# Designing a minibinder, edit by edit

The target is an HTH araC/xylS-type domain-containing protein from Chitinophagaceae.

Target sequence: MKKYICTAADRKKIIKAKDILDAEFNKPFSLNRLARKTGMNPTKLCELFKETQLFTPYEFLIELRAEEAIELLLKTKLRIYEIARKCGYATTEPFSKMYKRHTGMAPSKWRKLQLSAPKGTYPLIMKPLLPARYRNI

Starting binder sequence: MSRNERRDAWLEALKRPPFREIHERVAREHRASPEERRLVLIALMSFLRRNYPDGGEPNPSEEEVREAVREAEELVRRRR

Predicted structure:
Amino acid sequence: MKKYICTAADRKKIIKAKDILDAEFNKPFSLNRLARKTGMNPTKLCELFKETQLFTPYEFLIELRAEEAIELLLKTKLRIYEIARKCGYATTEPFSKMYKRHTGMAPSKWRKLQLSAPKGTYPLIMKPLLPARYRNI
Amino acid sequence: MSRNERRDAWLEALKRPPFREIHERVAREHRASPEERRLVLIALMSFLRRNYPDGGEPNPSEEEVREAVREAEELVRRRR
């Protein structure tokens, strides 16, 4: 199995990749485009990104989208479709699938449980789904 | 602190005790596949984001450690 060695120059390119993903999290993902923008071979980018960040570039993007979705579900009354669009999904089905895979629960069900849960009584099952910035609300 | 700076702080926390040990323990106890090991990392990152949102150095209590373990186990369980 051939492994890439992560140089100082490669680390700079990984940082650039993270900045691009953060700025463009709501846009379509393309490993080839990200690699082109950072000046790194796509396979090398993916492997070194995963080695240094513990996640592939795509998984990193999904985490960014999930973070935004959680904020929007808690802080707004936007419909699930609107949140999906803001997170880079054209329709609700792929967004809900991503959200459930990432958080363990569909977004509409998650929001409903958060809104109906008594304060101070966090069922064990529900605790992992509540972002820390909203824990004391 | 930027979103990426906060994530860098959380990533570093995952490479150290107690979160590294939690990841290894949950993965071992559940005989986690490579994909499931990654789901444990996702769960622990979610825990860090919720409990240390400013990217500060984590110093979890024993209760917080047990909560992190339960969150990781739940995500693996729901995936299966």
């Amino acid at each position: 199995m051939k492994k890439y060695i992560c140089t100082a120059a490669d680390r700079k390119k990984i940082i650039k990749a993270k900045d691009i993903l953060d700025a463009e999290f709501n846009k379509p993902f393309s490993l080839n485009r990200l690699a082109r923008k950072t000046g790194m071979n796509p396979t090398k980018l993916c492997e070194l990104f995963k080695e240094t960040q513990l996640f592939t570039p795509y998984e990193f993007l999904i985490e960014l989208r999930a973070e935004e979705a959680i904020e929007l579900l808690l802080k707004t009354k936007l419909r699930i479709y609107e949140i999906a669009r803001k997170c880079g999904y054209a329709t609700t089905e792929p967004f809900s699938k991503m959200y459930k895979r990432h958080t363990g629960m569909a977004p509409s069900k998650w929001r409903k449980l958060q809104l109906s849960a008594p304060k101070g009584t966090y069922p064990l099952i529900m605790k992992p789904l509540l972002p820390a910035r909203y824990r004391n609300i | 602190m930027s979103r990426n700076e906060r994530r860098d702080a959380w990533l570093e926390a995952l490479k150290r005790p107690p979160f590294r040990e939690i990841h290894e323990r949950v993965a071992r106890e559940h005989r986690a596949s490579p994909e499931e090991r990654r789901l444990v990392l996702i769960a622990l990152m979610s825990f860090l984001r919720r409990n240390y949102p400013d990217g500060g150095e984590p110093n979890p209590s024993e209760e917080e450690v047990r909560e992190a373990v339960r969150e990781a186990e739940e995500l693996v369980r729901r995936r299966r």

Every structure and binding outcome described here is computed rather than measured.

## 1. R49→K

Does R49→K, in the binder's third helix, leave binding intact?

Result: Yes, predicted binding is essentially untouched. Lysine keeps the salt bridge to target E63 and adds one to E67, suggesting that either positive side chain suits this acidic patch. The starting design remains the parent sequence, on which the next edit is made.

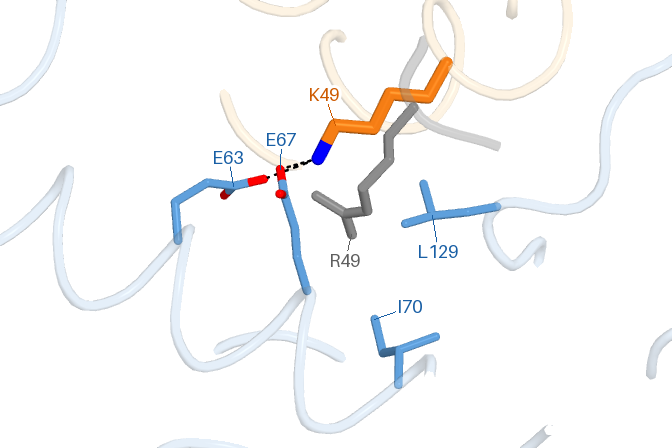
R49→K near target E63, E67, I70 and L129, with the old side chain gray, the new one orange and target residues blue. Throughout, dashed lines are the polar contacts of just the one model drawn; a bond that most other predictions lack is treated as absent in the text.

## 2. S46→Q

Does the S46→Q variant, also in helix 3, represent an improvement in binding?

Result: No; modelled binding is neither better nor worse. Serine has no consistent partner, while the longer glutamine rests against target I125 in a shifted pose, to no apparent benefit. S46 stays.

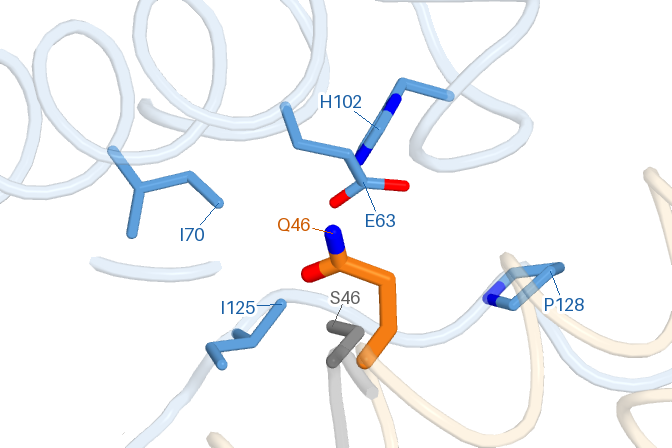
S46→Q with target E63, I70, H102, I125 and P128.

## 3. R3→S

Is R3→S, in the binder's first helix, bad news for binding?

Result: No, the prediction is neither good nor bad. Serine gives up the salt bridge to target D22 and only grazes E67. As the binder shifts, its N4 hydrogen-bonds to target D22, which may compensate. R3 stays.

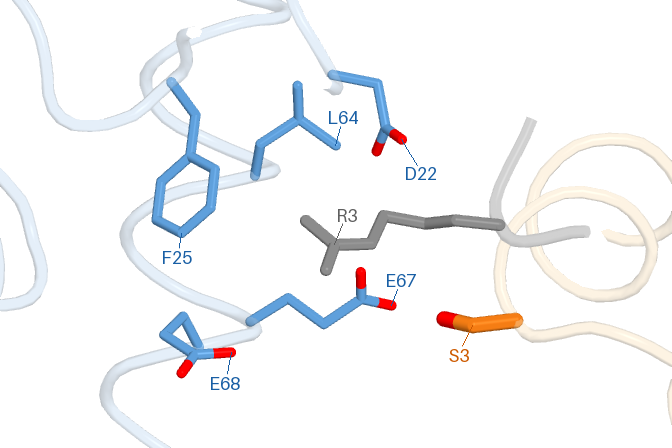
R3→S with target D22, F25, L64, E67 and E68.

## 4. E35→I

Does the helix 3 variant E35→I gain or lose affinity compared with the parent sequence?

Result: It loses predicted affinity. Glutamate forms a salt bridge with target R101, which isoleucine cannot do. That may explain the loss, but the variant's placement is too uncertain to read its contacts. E35 stays.

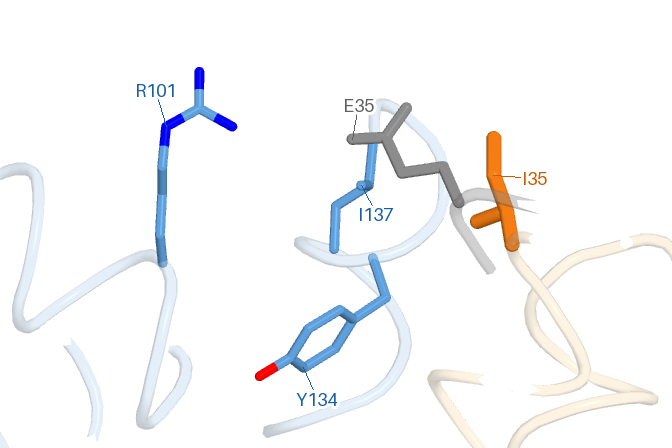
E35→I with target R101, Y134 and I137.

## 5. N4→R

Does N4→R, in helix 1, leave binding intact?

Result: Yes, and it improves predicted binding. Asparagine hydrogen-bonds to target D19 and the K18 backbone; arginine instead forms a salt bridge with D19. The pose shifts, pairing binder R3 with target E67 and binder R7 with target D22. A positive charge probably suits this acidic stretch, and R4 joins the parent sequence.

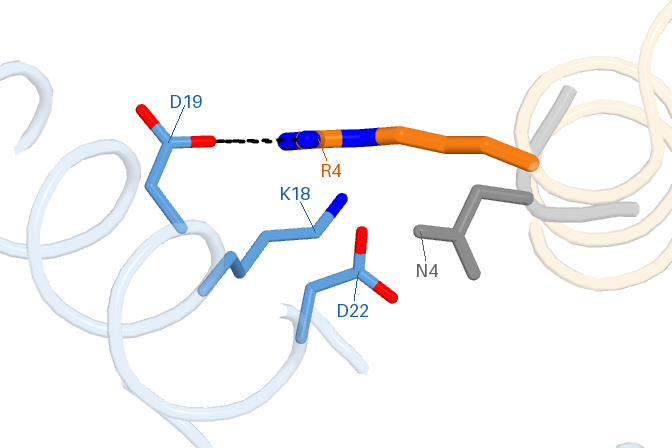
N4→R with target K18, D19 and D22, the old binder overlaid on the new pose.

## 6. R7→Y

Does the helix 1 variant R7→Y improve binding?

Result: No; computed binding is about the same. Arginine forms salt bridges with target D22 and E67 and lies against F60 and L64. Tyrosine loses those bridges but meets target F60 and E63, so its bulky ring may be an adequate substitute. R7 stays.

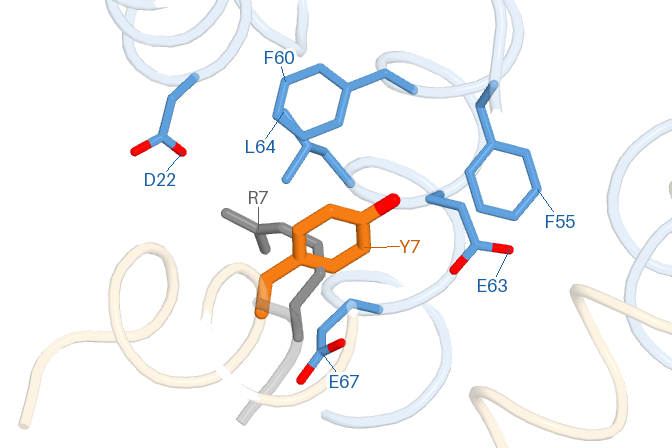
R7→Y with target D22, F55, F60, E63, L64 and E67.

## 7. R4→K

Is R4→K bad news for binding?

Result: No, it is predicted to make little difference. Lysine preserves the salt bridge to target D19, suggesting that either long, positive side chain serves here. The parent sequence keeps R4.

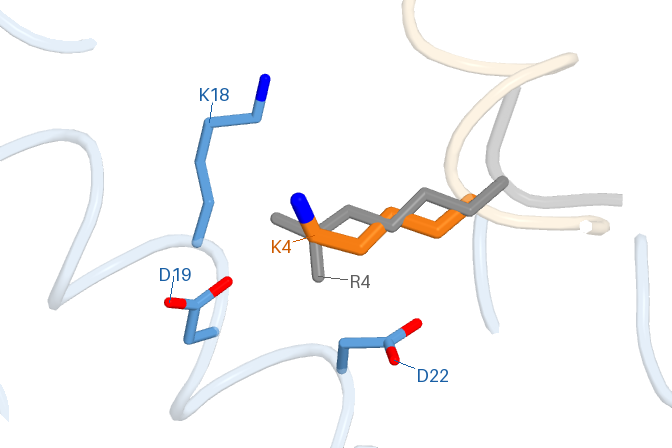
R4→K with target K18, D19 and D22.

## 8. A43→L

Does the helix 3 variant A43→L gain or lose affinity?

Result: It gains predicted affinity. Alanine makes no lasting contact, whereas leucine just reaches the hydrophobic target residue M126. That touch is light, so the gain may also reflect the shifted pose, which brings binder R50 against target Y122. L43 is carried forward.

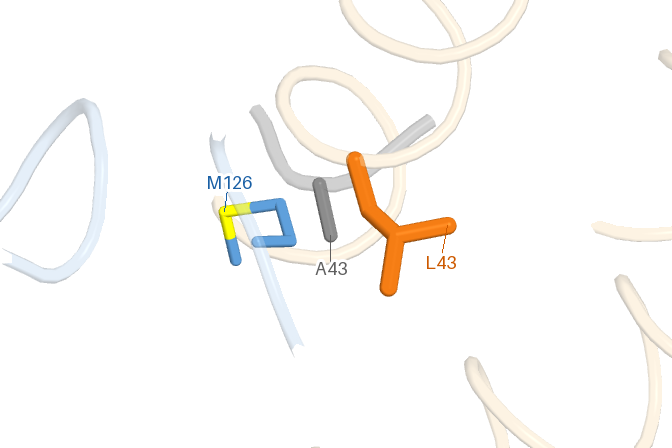
A43→L with target M126.

## 9. R7→S

Does R7→S leave binding intact?

Result: No, it impairs modelled binding. Serine loses the salt bridges to target D22 and E67, leaves F60 and only brushes L64 and E67. Since tyrosine manages without those bridges, the lost packing is the likelier cause. R7 stays.

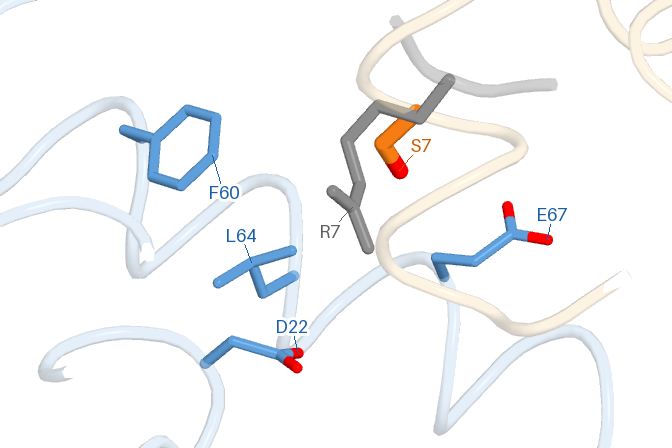
R7→S with target D22, F60, L64 and E67.

## 10. R4→H

Does the R4→H variant represent an improvement?

Result: No, a large regression in predicted binding. The salt bridge to target D19 disappears, and histidine scarcely reaches D22. Binder R3 also loses its bridge to target E67. Shorter and mostly uncharged, histidine seemingly cannot do what arginine and lysine both do here. R4 stays.

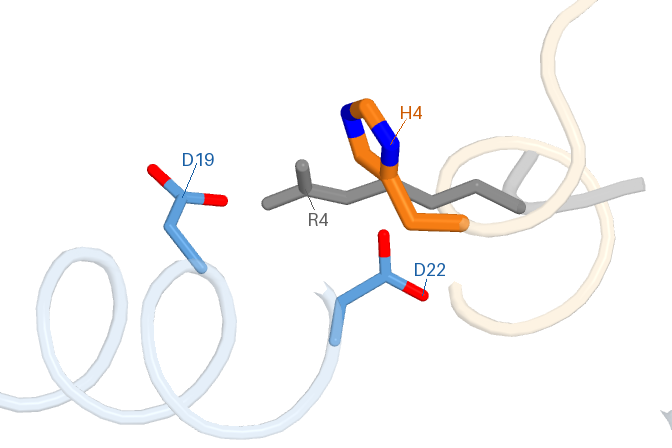
R4→H with target D19 and D22.

## 11. R3→W

Is R3→W bad news for binding?

Result: Yes, the prediction is bad news. Tryptophan still lies against target E67 but forfeits the salt bridges to E67 and E68. The binder shifts, and its R4 switches from target D19 to D22. Serine is tolerated here in an earlier parent sequence, so the cause may be tryptophan's bulk or R3's changed role. R3 stays.

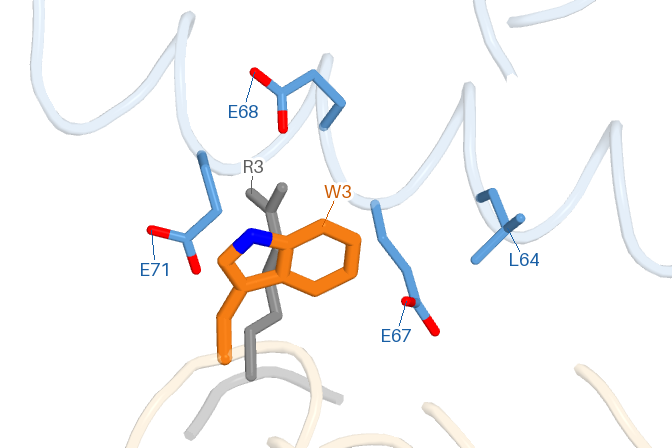
R3→W with target L64, E67, E68 and E71.

## 12. K15→R

Does the helix 1 variant K15→R gain or lose affinity?

Result: It loses computed affinity. Like lysine, arginine hydrogen-bonds to the backbone of target T52 and leans on L54. However, it also approaches target R11, and repulsion between the positive charges may account for the loss. K15 stays.

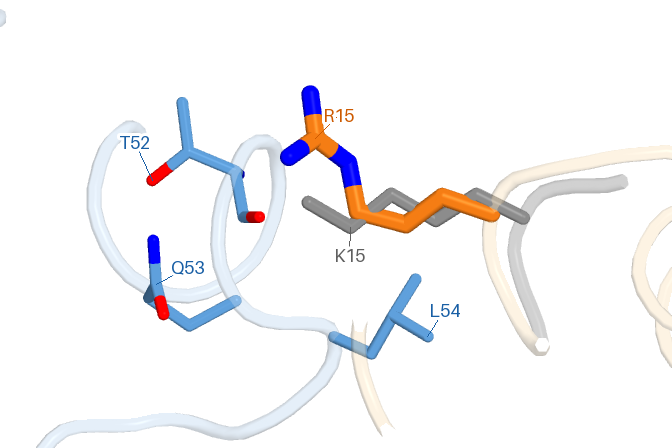
K15→R with target T52, Q53 and L54.

## 13. K15→E

Does K15→E leave binding intact?

Result: No, predicted binding weakens. Glutamate holds on to neither target T52 nor L54, and in the shifted pose binder L11 and L14 come away from target F55 and L54, respectively. Its inability to donate a hydrogen bond to the backbone is a plausible cause. K15 stays.

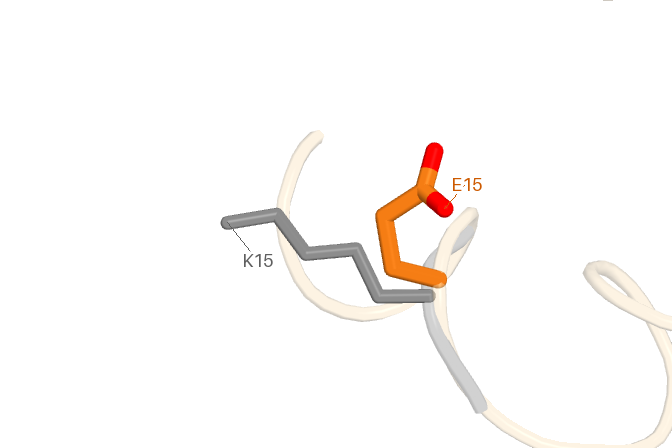
K15→E with the old binder overlaid on the new pose and no target residue near enough to draw.

## 14. L43→V

Does the L43→V variant improve binding?

Result: No, modelled binding regresses. Valine loses leucine's light touch on target M126, and binder R7 comes off target F60. Like alanine, valine appears too short for this position. L43 stays.

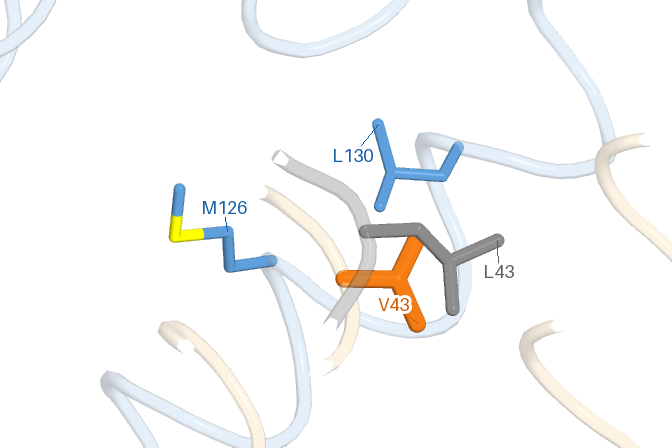
L43→V with target M126 and L130.

## 15. R7→L

Is R7→L bad news for binding?

Result: No, it is good news for predicted binding. Leucine gives up the salt bridges to target D22 and E67 but nestles against F60, E63 and L64. Binder R3 takes over the bridge to target D22. Taken with tyrosine and serine, this suggests that position 7 needs well-fitted hydrophobic bulk more than charge. L7 joins the parent sequence.

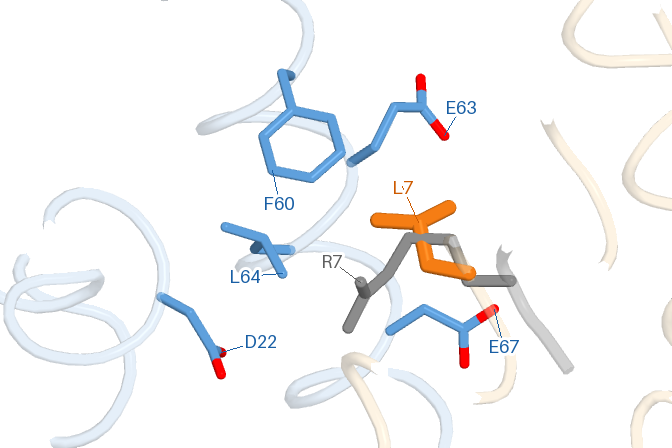
R7→L with target D22, F60, E63, L64 and E67.

## 16. K15→N

Does the K15→N variant gain or lose affinity?

Result: Neither; predicted affinity is conserved. Asparagine keeps the hydrogen bond to the backbone of target T52 and the contact with L54. A hydrogen-bond donor seems sufficient, provided it brings no positive charge close to target R11. K15 stays.

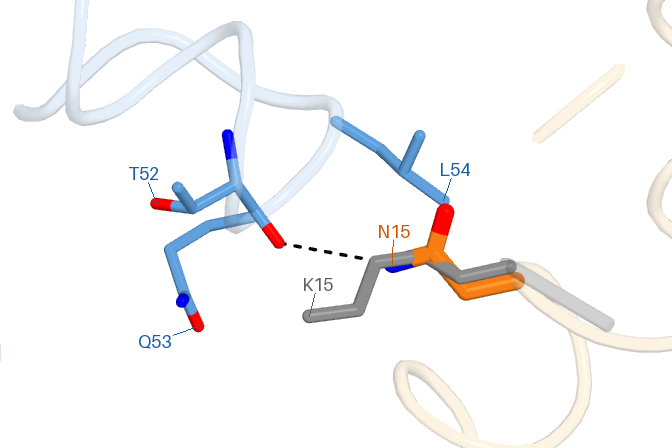
K15→N with target T52, Q53 and L54.

## 17. M45→Y

Does M45→Y, in helix 3, leave binding intact?

Result: Yes, and computed binding improves. Methionine touches target F55 and E63, whereas tyrosine settles against L54 and F55. Its ring may cover this hydrophobic loop better, although the pose and neighbouring contacts also change. Y45 is carried forward.

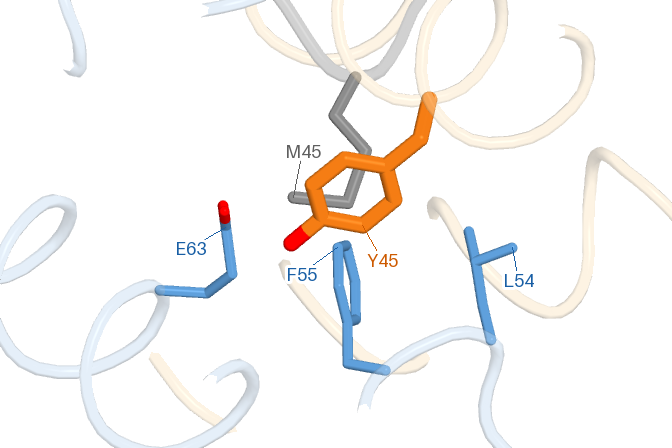
M45→Y with target L54, F55 and E63.

## The final design and what this target wants

The best design overall carries N4→R/R7→L/A43→L/M45→Y and is predicted to bind far better than the start, with a confidently modelled interface.

Final binder sequence: MSRRERLDAWLEALKRPPFREIHERVAREHRASPEERRLVLILLYSFLRRNYPDGGEPNPSEEEVREAVREAEELVRRRR

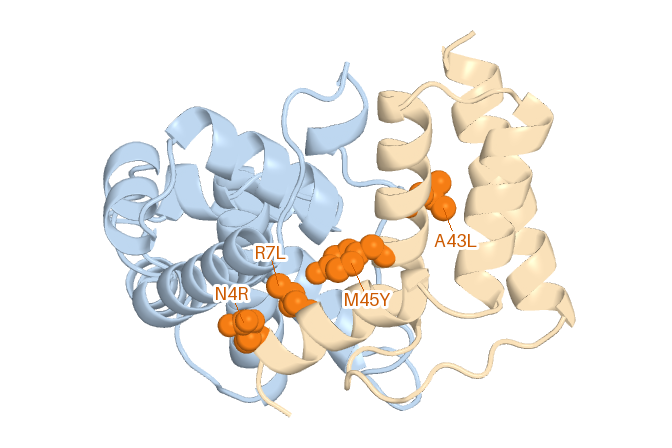
The final complex, with the target pale blue, the binder pale orange and the side chains changed from the start as orange spheres.

On binder helix 1, the predictions favor a long, positive side chain at position 4, facing target D19, and leucine at position 7, against target F60 and L64. Salt bridges flank these contacts: binder R3 pairs with target D22 and E68, binder R6 with target E67 and E71, and binder D8 with target K18.

On helix 3, they favor sizeable hydrophobic or aromatic side chains against the target's loops. Binder I42 and Y45 cover target L54 and F55, while binder L43 ends up against target L129 and L130. Arginine or lysine suits binder position 49, opposite target E63, and glutamate suits position 35, which in the final pose pairs with target K50.

The predictions argue against histidine at binder position 4 above all, and also against small side chains at 7 or 43, tryptophan at 3, isoleucine at 35, and arginine or glutamate at 15.